The binder covers a patch of helix, strand and loop on a DUF4440 domain-containing protein from Aquabacterium, where aromatic side chains lie among polar and charged ones. All structures and outcomes here are computed, not measured.

Target sequence: MHLSPMDDLLKTLSALELALHHPGSTLTFREFDALLHPDFHEVGKSGQAYSRAEVLNFLSLHPGPMPTAAHDLQVSLLTPGCALLTYRSVHLDTPEPLHVLRSSVWQMHEGHWRLRYHQGTVAFC

Starting minibinder, 72 residues: SREEARERLVRQFEEFLRRRQERGEISPERAAALLERFARFLRRNPRALEQLARSAGDDAEFARVFYQLDTE

Here is the predicted structure of the unmutated complex.
């Protein structure tokens, strides 16, 4: 059984997405830097936007990770070299699970997939 | 005591959030939700509590915590 091109893309982008957000990741600052498109930004649950530089600064300062799981990952190729990844994340260690519906735009830049945009919206499910 | 340190940090983070509300950067409802998550985070993470207590509520540390809670 062969994976379709879209199944391969989903697998690739899901792995990159989870590497950015997975607790216990061993990514270095240089590896984080390489995964973010030059024009990257994201928007948090509060509605606050975070620039590329802010995100790199905060990621390099090291986490206490909160375990999350990703479900229902789907990819759409919007144009060649531009993909939308959507999924639902769930906090694993809270008494009331927090579900966040997430969208990420991944863009091919200088031969590599790089995160262009990320946003999460709290869901009541 | 750890209880006293936790209560102090929660009040400090609340003040940090209030300043952001005054600048229009977060709604009161979102700030309340983040404060509750912060309090829960401190109860579950004694090392984070100790580290934040040592920094005495450094704004840079609170900005990092805000980012983490806001984007996870």
């Amino acid at each position: 059984m062969h994976l379709s091109p879209m199944d391969d893309l989903l697998k690739t982008l899901s792995a990159l997405e989870l590497a950015l957000h997975h607790p216990g990741s061993t990514l270095t600052f240089r590896e984080f830097d390489a995964l973010l498109h030059p024009d990257f930004h994201e928007v948090g649950k509060s509605g606050q936007a975070y620039s590329r530089a802010e995100v790199l600064n905060f990621l390099s300062l090291h986490p206490g990770p909160m375990p999350t799981a990703a479900h229902d990952l789907q990819v759409s190729l919007l144009t060649p070299g531009c993909a939308l990844l959507t999924y639902r994340s769930v906090h694993l260690d809270t008494p009331e699970p927090l579900h966040v519906l997430r969208s990420s735009v991944w863009q091919m830049h200088e031969g590599h997939w790089r995160l262009r945009y990320h946003q999460g919206t709290v869901a009541f499910c | 005591s750890r209880e006293e340190a936790r209560e102090r940090l929660v009040r400090q983070f609340e003040e940090f959030l209030r300043r952001r509300q005054e600048r229009g950067e977060i709604s009161p409802e979102r700030a309340a939700a983040l404060l509750e998550r912060f309090a829960r985070f401190l109860r579950r993470n004694p090392r984070a509590l100790e580290q934040l207590a040592r920094s005495a509520g450094d704004d840079a540390e609170f900005a990092r915590v805000f980012y983490q809670l806001d984007t996870e």

Every mutation is in the binder, and each trial is made on the running best and compared with it.

Problem 1. What do R64K and Q68F, both in helix 4, do to the starting design?

Solution. Predicted affinity is higher, and both are carried forward. Lys64 keeps arginine's packing on the target's Phe58 and Leu61 and adds a hydrogen bond to its Ser60. Phe68 trades a hydrogen bond to the target's Gly64 backbone for nonpolar contact with its Pro63 and Met66. Either mutation could be responsible.

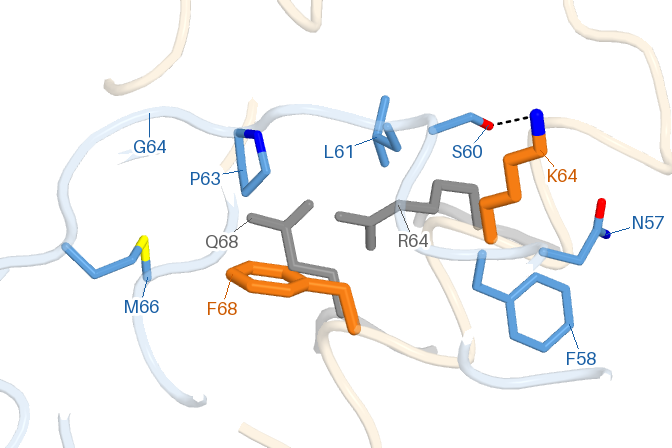
R64K and Q68F near target Phe58, Ser60 and Met66, with old side chains gray, new ones orange and target residues blue. Only one of the repeated predictions is pictured each time, with dashes for its possible hydrogen bonds; the text counts only contacts that most of the models share.

Problem 2. How do L69A in helix 4 and E72M at the C-terminus fare?

Solution. The variant is expected to be a weaker binder. Ala69 keeps its backbone bond to the target's Lys45, but residue 72 loses its own. Methionine also merely rests against the target's His21, where glutamate made a hydrogen bond.

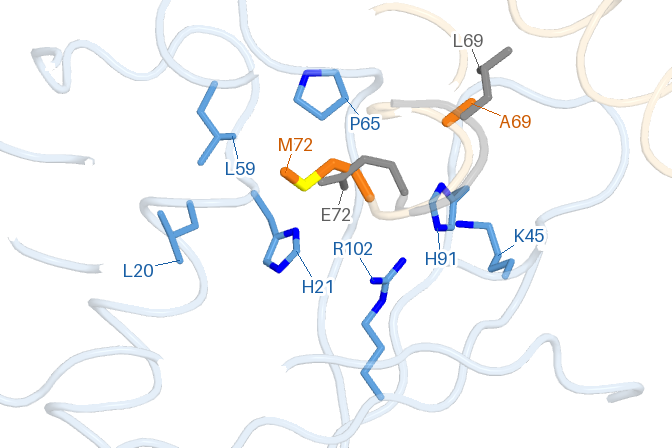
L69A and E72M with target His21, Lys45 and Arg102.

Problem 3. What follows from A63W, K64I and D70Q in helix 4?

Solution. Predicted affinity is far lower, and no binding mode is reliably modelled. Asp70 had hydrogen-bonded to the target's Lys45, Ser46 and Tyr50. Longer, neutral glutamine may not fit that network, though the other mutations could contribute.

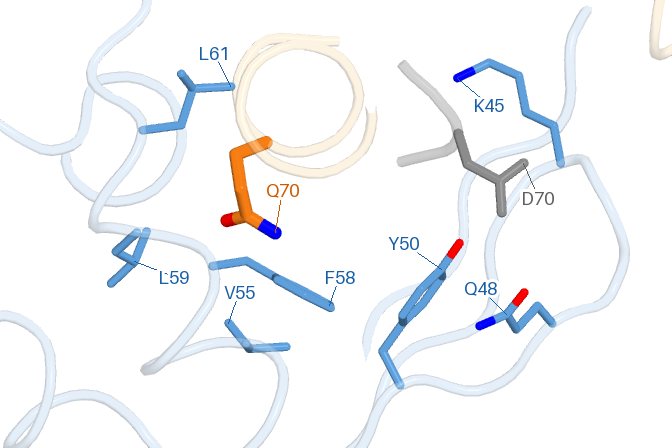
D70Q laid onto the earlier pose, near target Lys45 and Tyr50.

Problem 4. What about R30Q in helix 2, N45T in the following loop, and D70I?

Solution. They are predicted to destabilize the complex greatly, and the binder docks differently. Residues 30 and 70 leave the target's Lys45 and Ser46 for the area around its Leu61. Isoleucine's side chain cannot hydrogen-bond, which may explain the move.

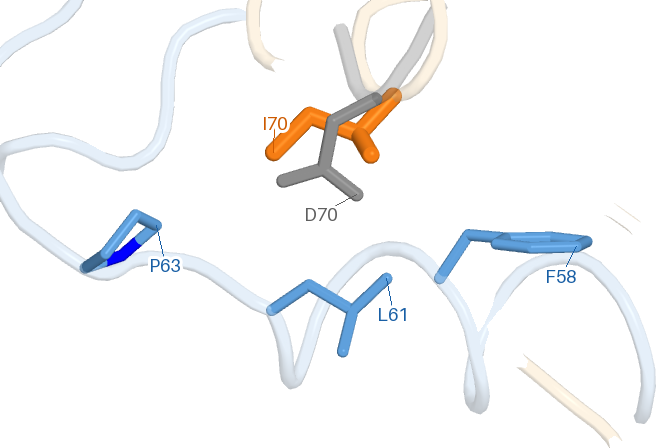
D70I near target Phe58, Leu61 and Pro63, with the old binder laid onto the new pose.

Problem 5. How does helix 4 respond to Y67D and L69G?

Solution. A much weaker binder is expected, with its placement uncertain. Tyr67 had packed against the target's Tyr50, Val55 and Phe58 and hydrogen-bonded to its Glu42. Aspartate would bring a like charge toward that glutamate, and glycine may loosen the helix.

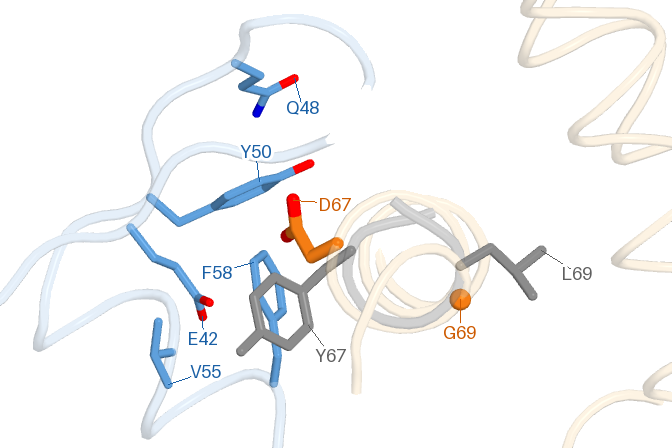
Y67D and L69G laid onto the earlier pose, near target Glu42 and Tyr50.

Problem 6. What does Y67H do alone?

Solution. It is predicted to stabilize the complex and joins the running best. His67 keeps the hydrogen bond to the target's Glu42 and the packing on its Tyr50, Val55 and Phe58, and now contacts its Glu54. A compact polar ring may suit this partly acidic, partly hydrophobic site. The binder's Arg40 and Arg47 also gain hydrogen bonds.

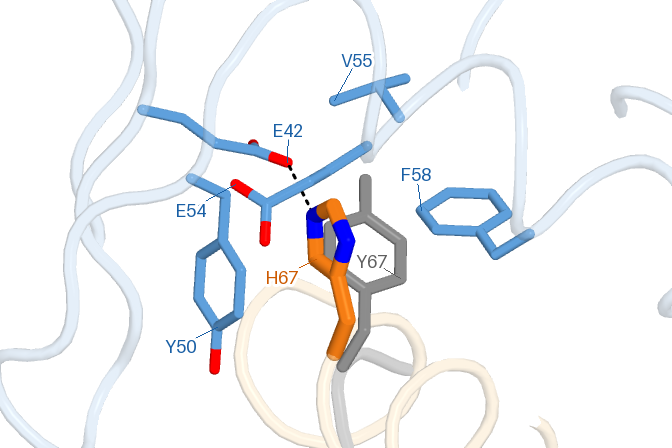
Y67H among target Glu42, Tyr50, Glu54 and Phe58.

Problem 7. What is the effect of N45Q with K64R?

Solution. Predicted affinity is lower. Gln45 retains the bond to the target's Gly64 backbone. Arg64 still bonds to the target's Ser60 but loses its Leu61, and the binder's Arg47 loses its bond to target His62. Those losses may be the cost.

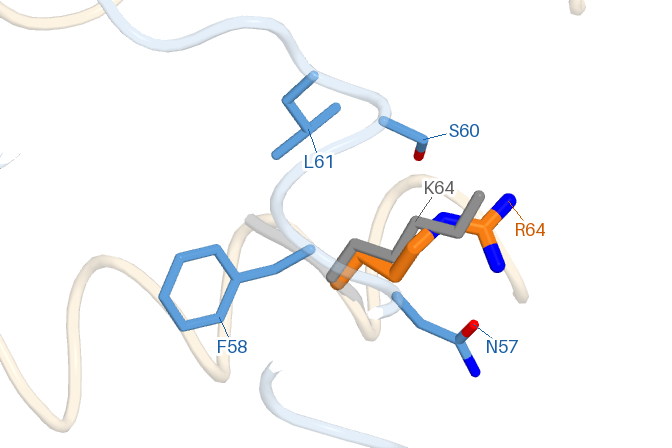
K64R beside target Asn57, Phe58, Ser60 and Leu61.

Problem 8. How do N45L, K64L and H67W fare together?

Solution. They are predicted to destabilize the complex severely, leaving no dependable pose. The leucine side chains cannot replace the hydrogen bonds to the target's Gly64 and Ser60, and tryptophan is much bulkier than histidine. The effects cannot be separated.

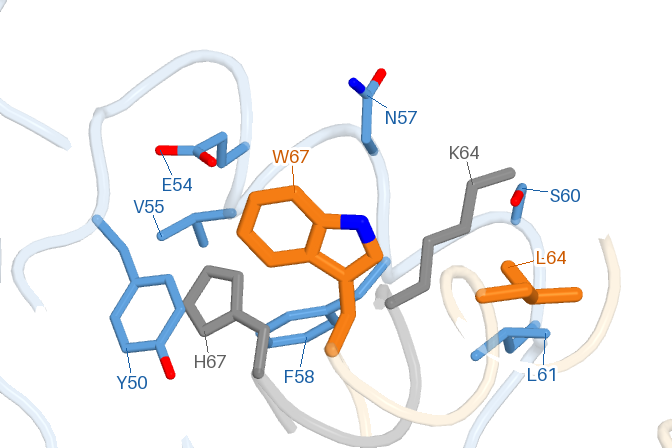
K64L and H67W laid onto the earlier pose, near target Tyr50, Phe58 and Ser60.

Problem 9. What comes of R20E, R30Q and R47L, in helices 1, 2 and 3?

Solution. Predicted affinity is about the same, and the running best stands. Hydrogen bonds to the target's Gln48 and His62 disappear, but so does the like charge of Arg30 beside the target's Lys45. These effects may cancel, or each may be minor.

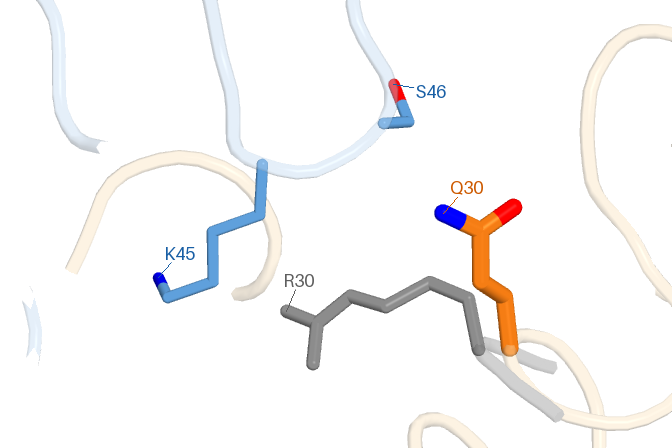
R30Q near target Lys45 and Ser46.

Problem 10. What about E36N in helix 2 and F66Y in helix 4?

Solution. Binding is expected to be essentially unchanged, and neither is kept. Residue 36 loses only a glancing contact with the target's Pro95. Either ring at 66 just grazes the target's Ser46, Gln48 and Tyr50, so the added hydroxyl apparently contributes little.

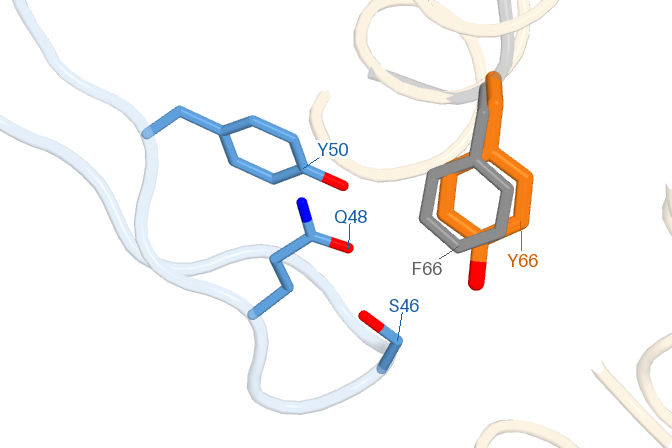
F66Y near target Ser46, Gln48 and Tyr50.

Problem 11. What does D70H do by itself?

Solution. Predicted affinity is far lower, and the binder cannot be placed with confidence. Asp70 had nestled against the target's Gly44, Ser46 and Tyr50, with hydrogen bonds that include the backbone of its Lys45 and Ser46. A small carboxylate suits such a cluster of donors, and a ring probably cannot substitute.

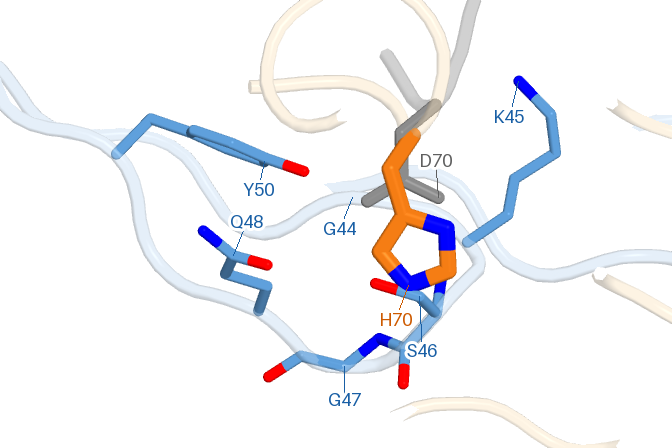
D70H laid onto the earlier pose, near target Gly44, Lys45, Ser46 and Tyr50.

Problem 12. How do R30K and H67W compare with the running best?

Solution. This is expected to be a weaker binder. Trp67 preserves the bond to the target's Glu42 but loses contact with its Glu54, while Lys30 only brushes the target's Lys45. The binder's Arg47 and Lys64 also lose contacts, perhaps because the larger ring shifts the fit.

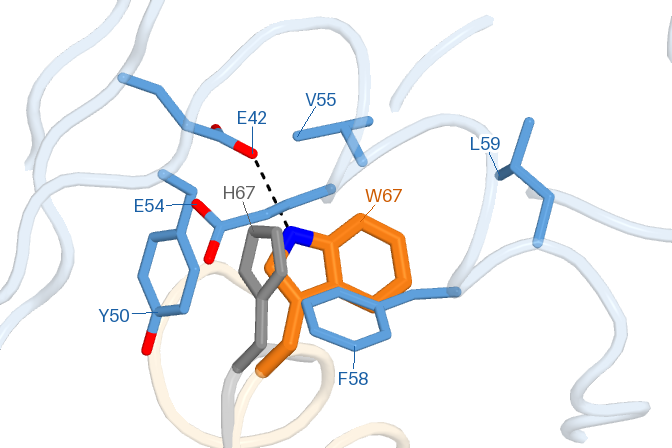
H67W among target Glu42, Tyr50, Glu54 and Phe58.

Problem 13. What happens with the loop mutation E25F plus K64A and T71S in helix 4?

Solution. The set is predicted to destabilize the complex greatly, and no trustworthy pose emerges. Glu25 had no lasting target contact. Alanine removes most of Lys64's side chain, and serine lacks the methyl of Thr71, which lay against the target's Glu42 and Tyr50. Lost packing is a plausible cause.

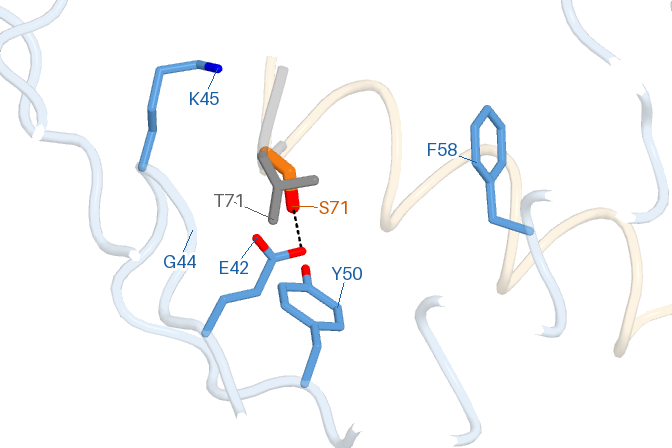
T71S near target Glu42, Gly44 and Tyr50.

Problem 14. What do R30M, A33I and R44L do in helix 2?

Solution. Predicted affinity is higher, and all three are kept. Met30 packs against the target's Lys45 and Ser46 without arginine's like charge. Ile33 reaches the target's Leu98, which alanine did not, and Leu44 stays on its Pro67 while leaving its Met66. Less repulsion and new hydrophobic contact may both help.

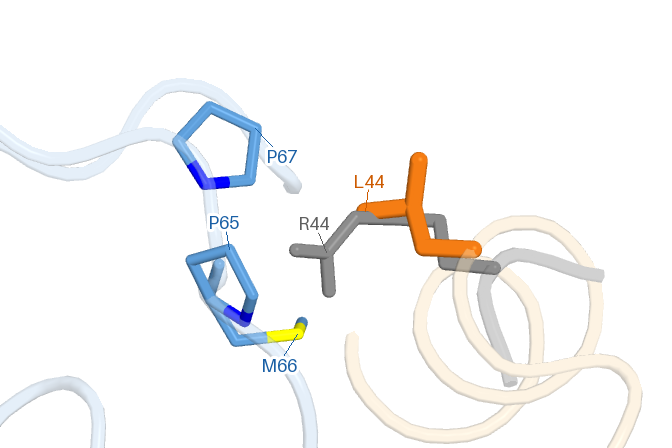
R44L beside target Pro65, Met66 and Pro67.

Problem 15. What follows from R40Q in helix 2 with F68M and D70N?

Solution. A far weaker binder is expected, without a reliable docking position. Asparagine nearly matches Asp70 in shape, hinting that the carboxylate itself matters. However, Arg40's contact with the target's Asp93 and Phe68's nonpolar packing are also at stake.

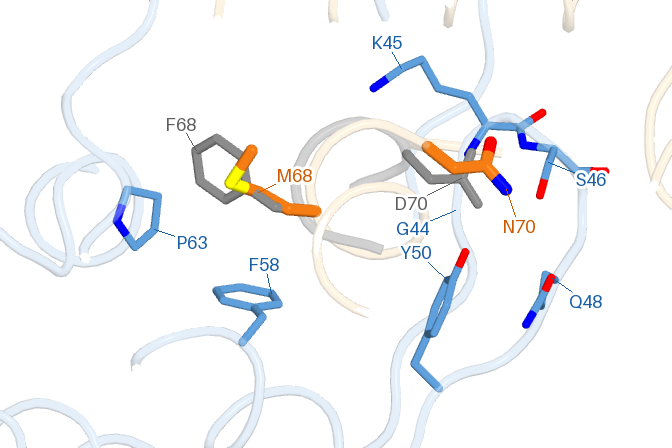
F68M and D70N laid onto the earlier pose, near target Lys45, Tyr50 and Phe58.

Problem 16. What if K64F and F68K swap two side chains in helix 4?

Solution. The swap is predicted to destabilize the complex. Phe64 loses the target's Phe58 and the bond to its Ser60. Lys68 gains a bond to the target's Gly64 backbone but loses its Pro63. The ring seems better placed at 68.

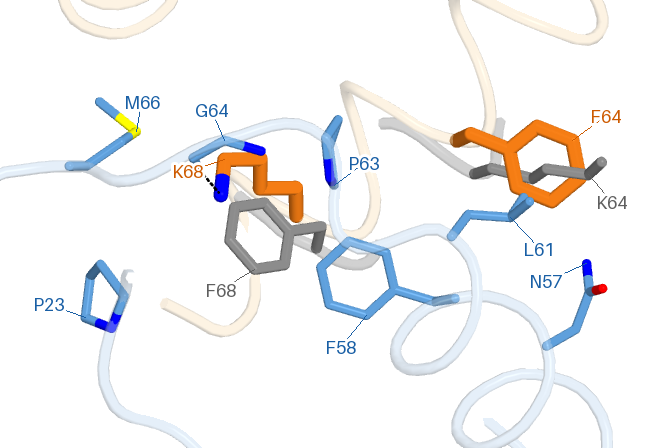
K64F and F68K near target Phe58, Leu61, Pro63 and Gly64.

Problem 17. What does K64I do alone?

Solution. Predicted affinity is lower. Isoleucine still packs on the target's Asn57, Phe58 and Leu61 but cannot hydrogen-bond to its Ser60, and the binder's Leu44 and Arg47 each lose an interaction. Lysine's advantage may lie in combining this packing with a polar tip.

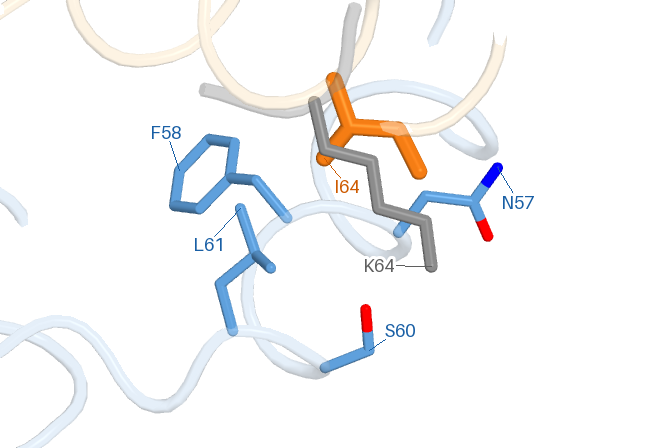
K64I beside target Asn57, Phe58, Ser60 and Leu61.

Problem 18. How do F41K in helix 2, K64R and F68L fare?

Solution. The result is expected to be a weaker binder. Lys41 loses the target's Pro63, Leu68 loses its Phe58 and Met66, and Arg64 loses its Asn57, Ser60 and Leu61. Thinner coverage of this largely nonpolar stretch probably outweighs gains elsewhere.

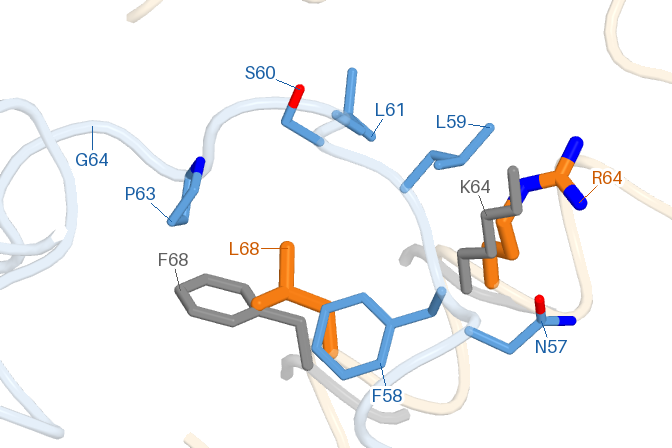
K64R and F68L near target Phe58, Leu61 and Pro63.

Problem 19. What is the effect of E36D and F41S in helix 2?

Solution. They are predicted to destabilize the complex. Shorter Asp36 no longer reaches the target's Pro95. Ser41 scarcely meets the target's Met66, whereas phenylalanine covered both it and Pro63, so lost packing is the likely reason.

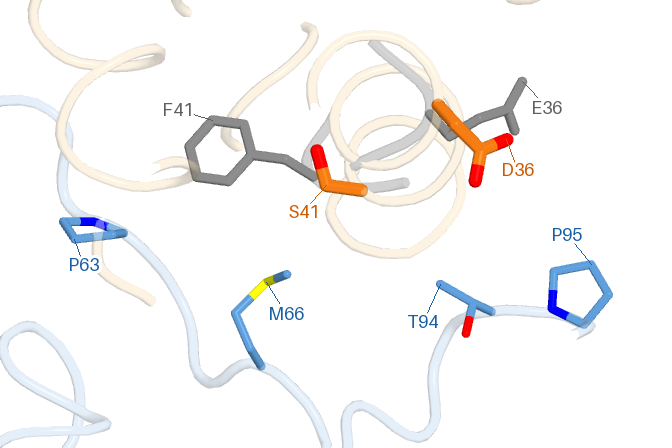
E36D and F41S near target Pro63, Met66 and Pro95.

The overall best comes from trial 14 and carries R30M, A33I, R44L, R64K, Y67H and Q68F. Its interface is confidently modelled, and its predicted affinity is far higher than the starting design's.

Final sequence: SREEARERLVRQFEEFLRRRQERGEISPEMAAILLERFARFLRLNPRALEQLARSAGDDAEFAKVFHFLDTE

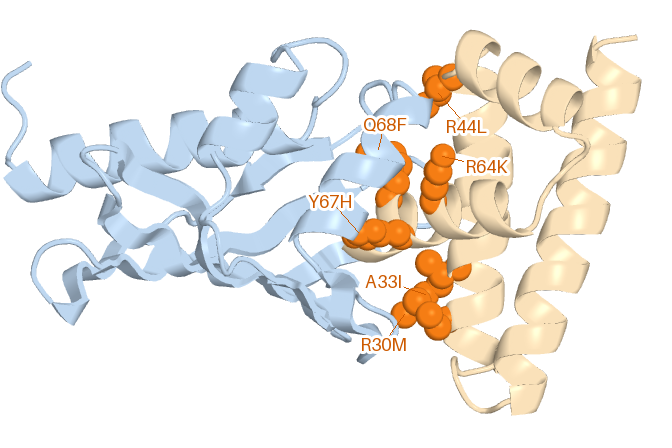
The final complex, with the target pale blue, the binder pale orange and side chains that differ from the start as orange spheres.

The predictions favor an interface carried by the binder's helix 4. Asp70 supplies a small carboxylate for the target's Lys45–Ser46 loop and Tyr50, and every variant replacing it is expected to bind far more weakly. Position 67 favors histidine, a compact ring that hydrogen-bonds to the target's Glu42. Position 64 favors lysine, which packs on the target's Phe58 and Leu61 while bonding to its Ser60.

With less certainty, since these positions changed only in combination, the predictions favor phenylalanines at 41 and 68 over the target's Pro63 and Met66, nonpolar side chains at 30, 33 and 44, and keeping Thr71 and Glu72. They argue against replacing Asp70, putting an acid or a bulky ring at 67, making 64 purely hydrophobic, or shrinking the side chains that cover the target's nonpolar loop.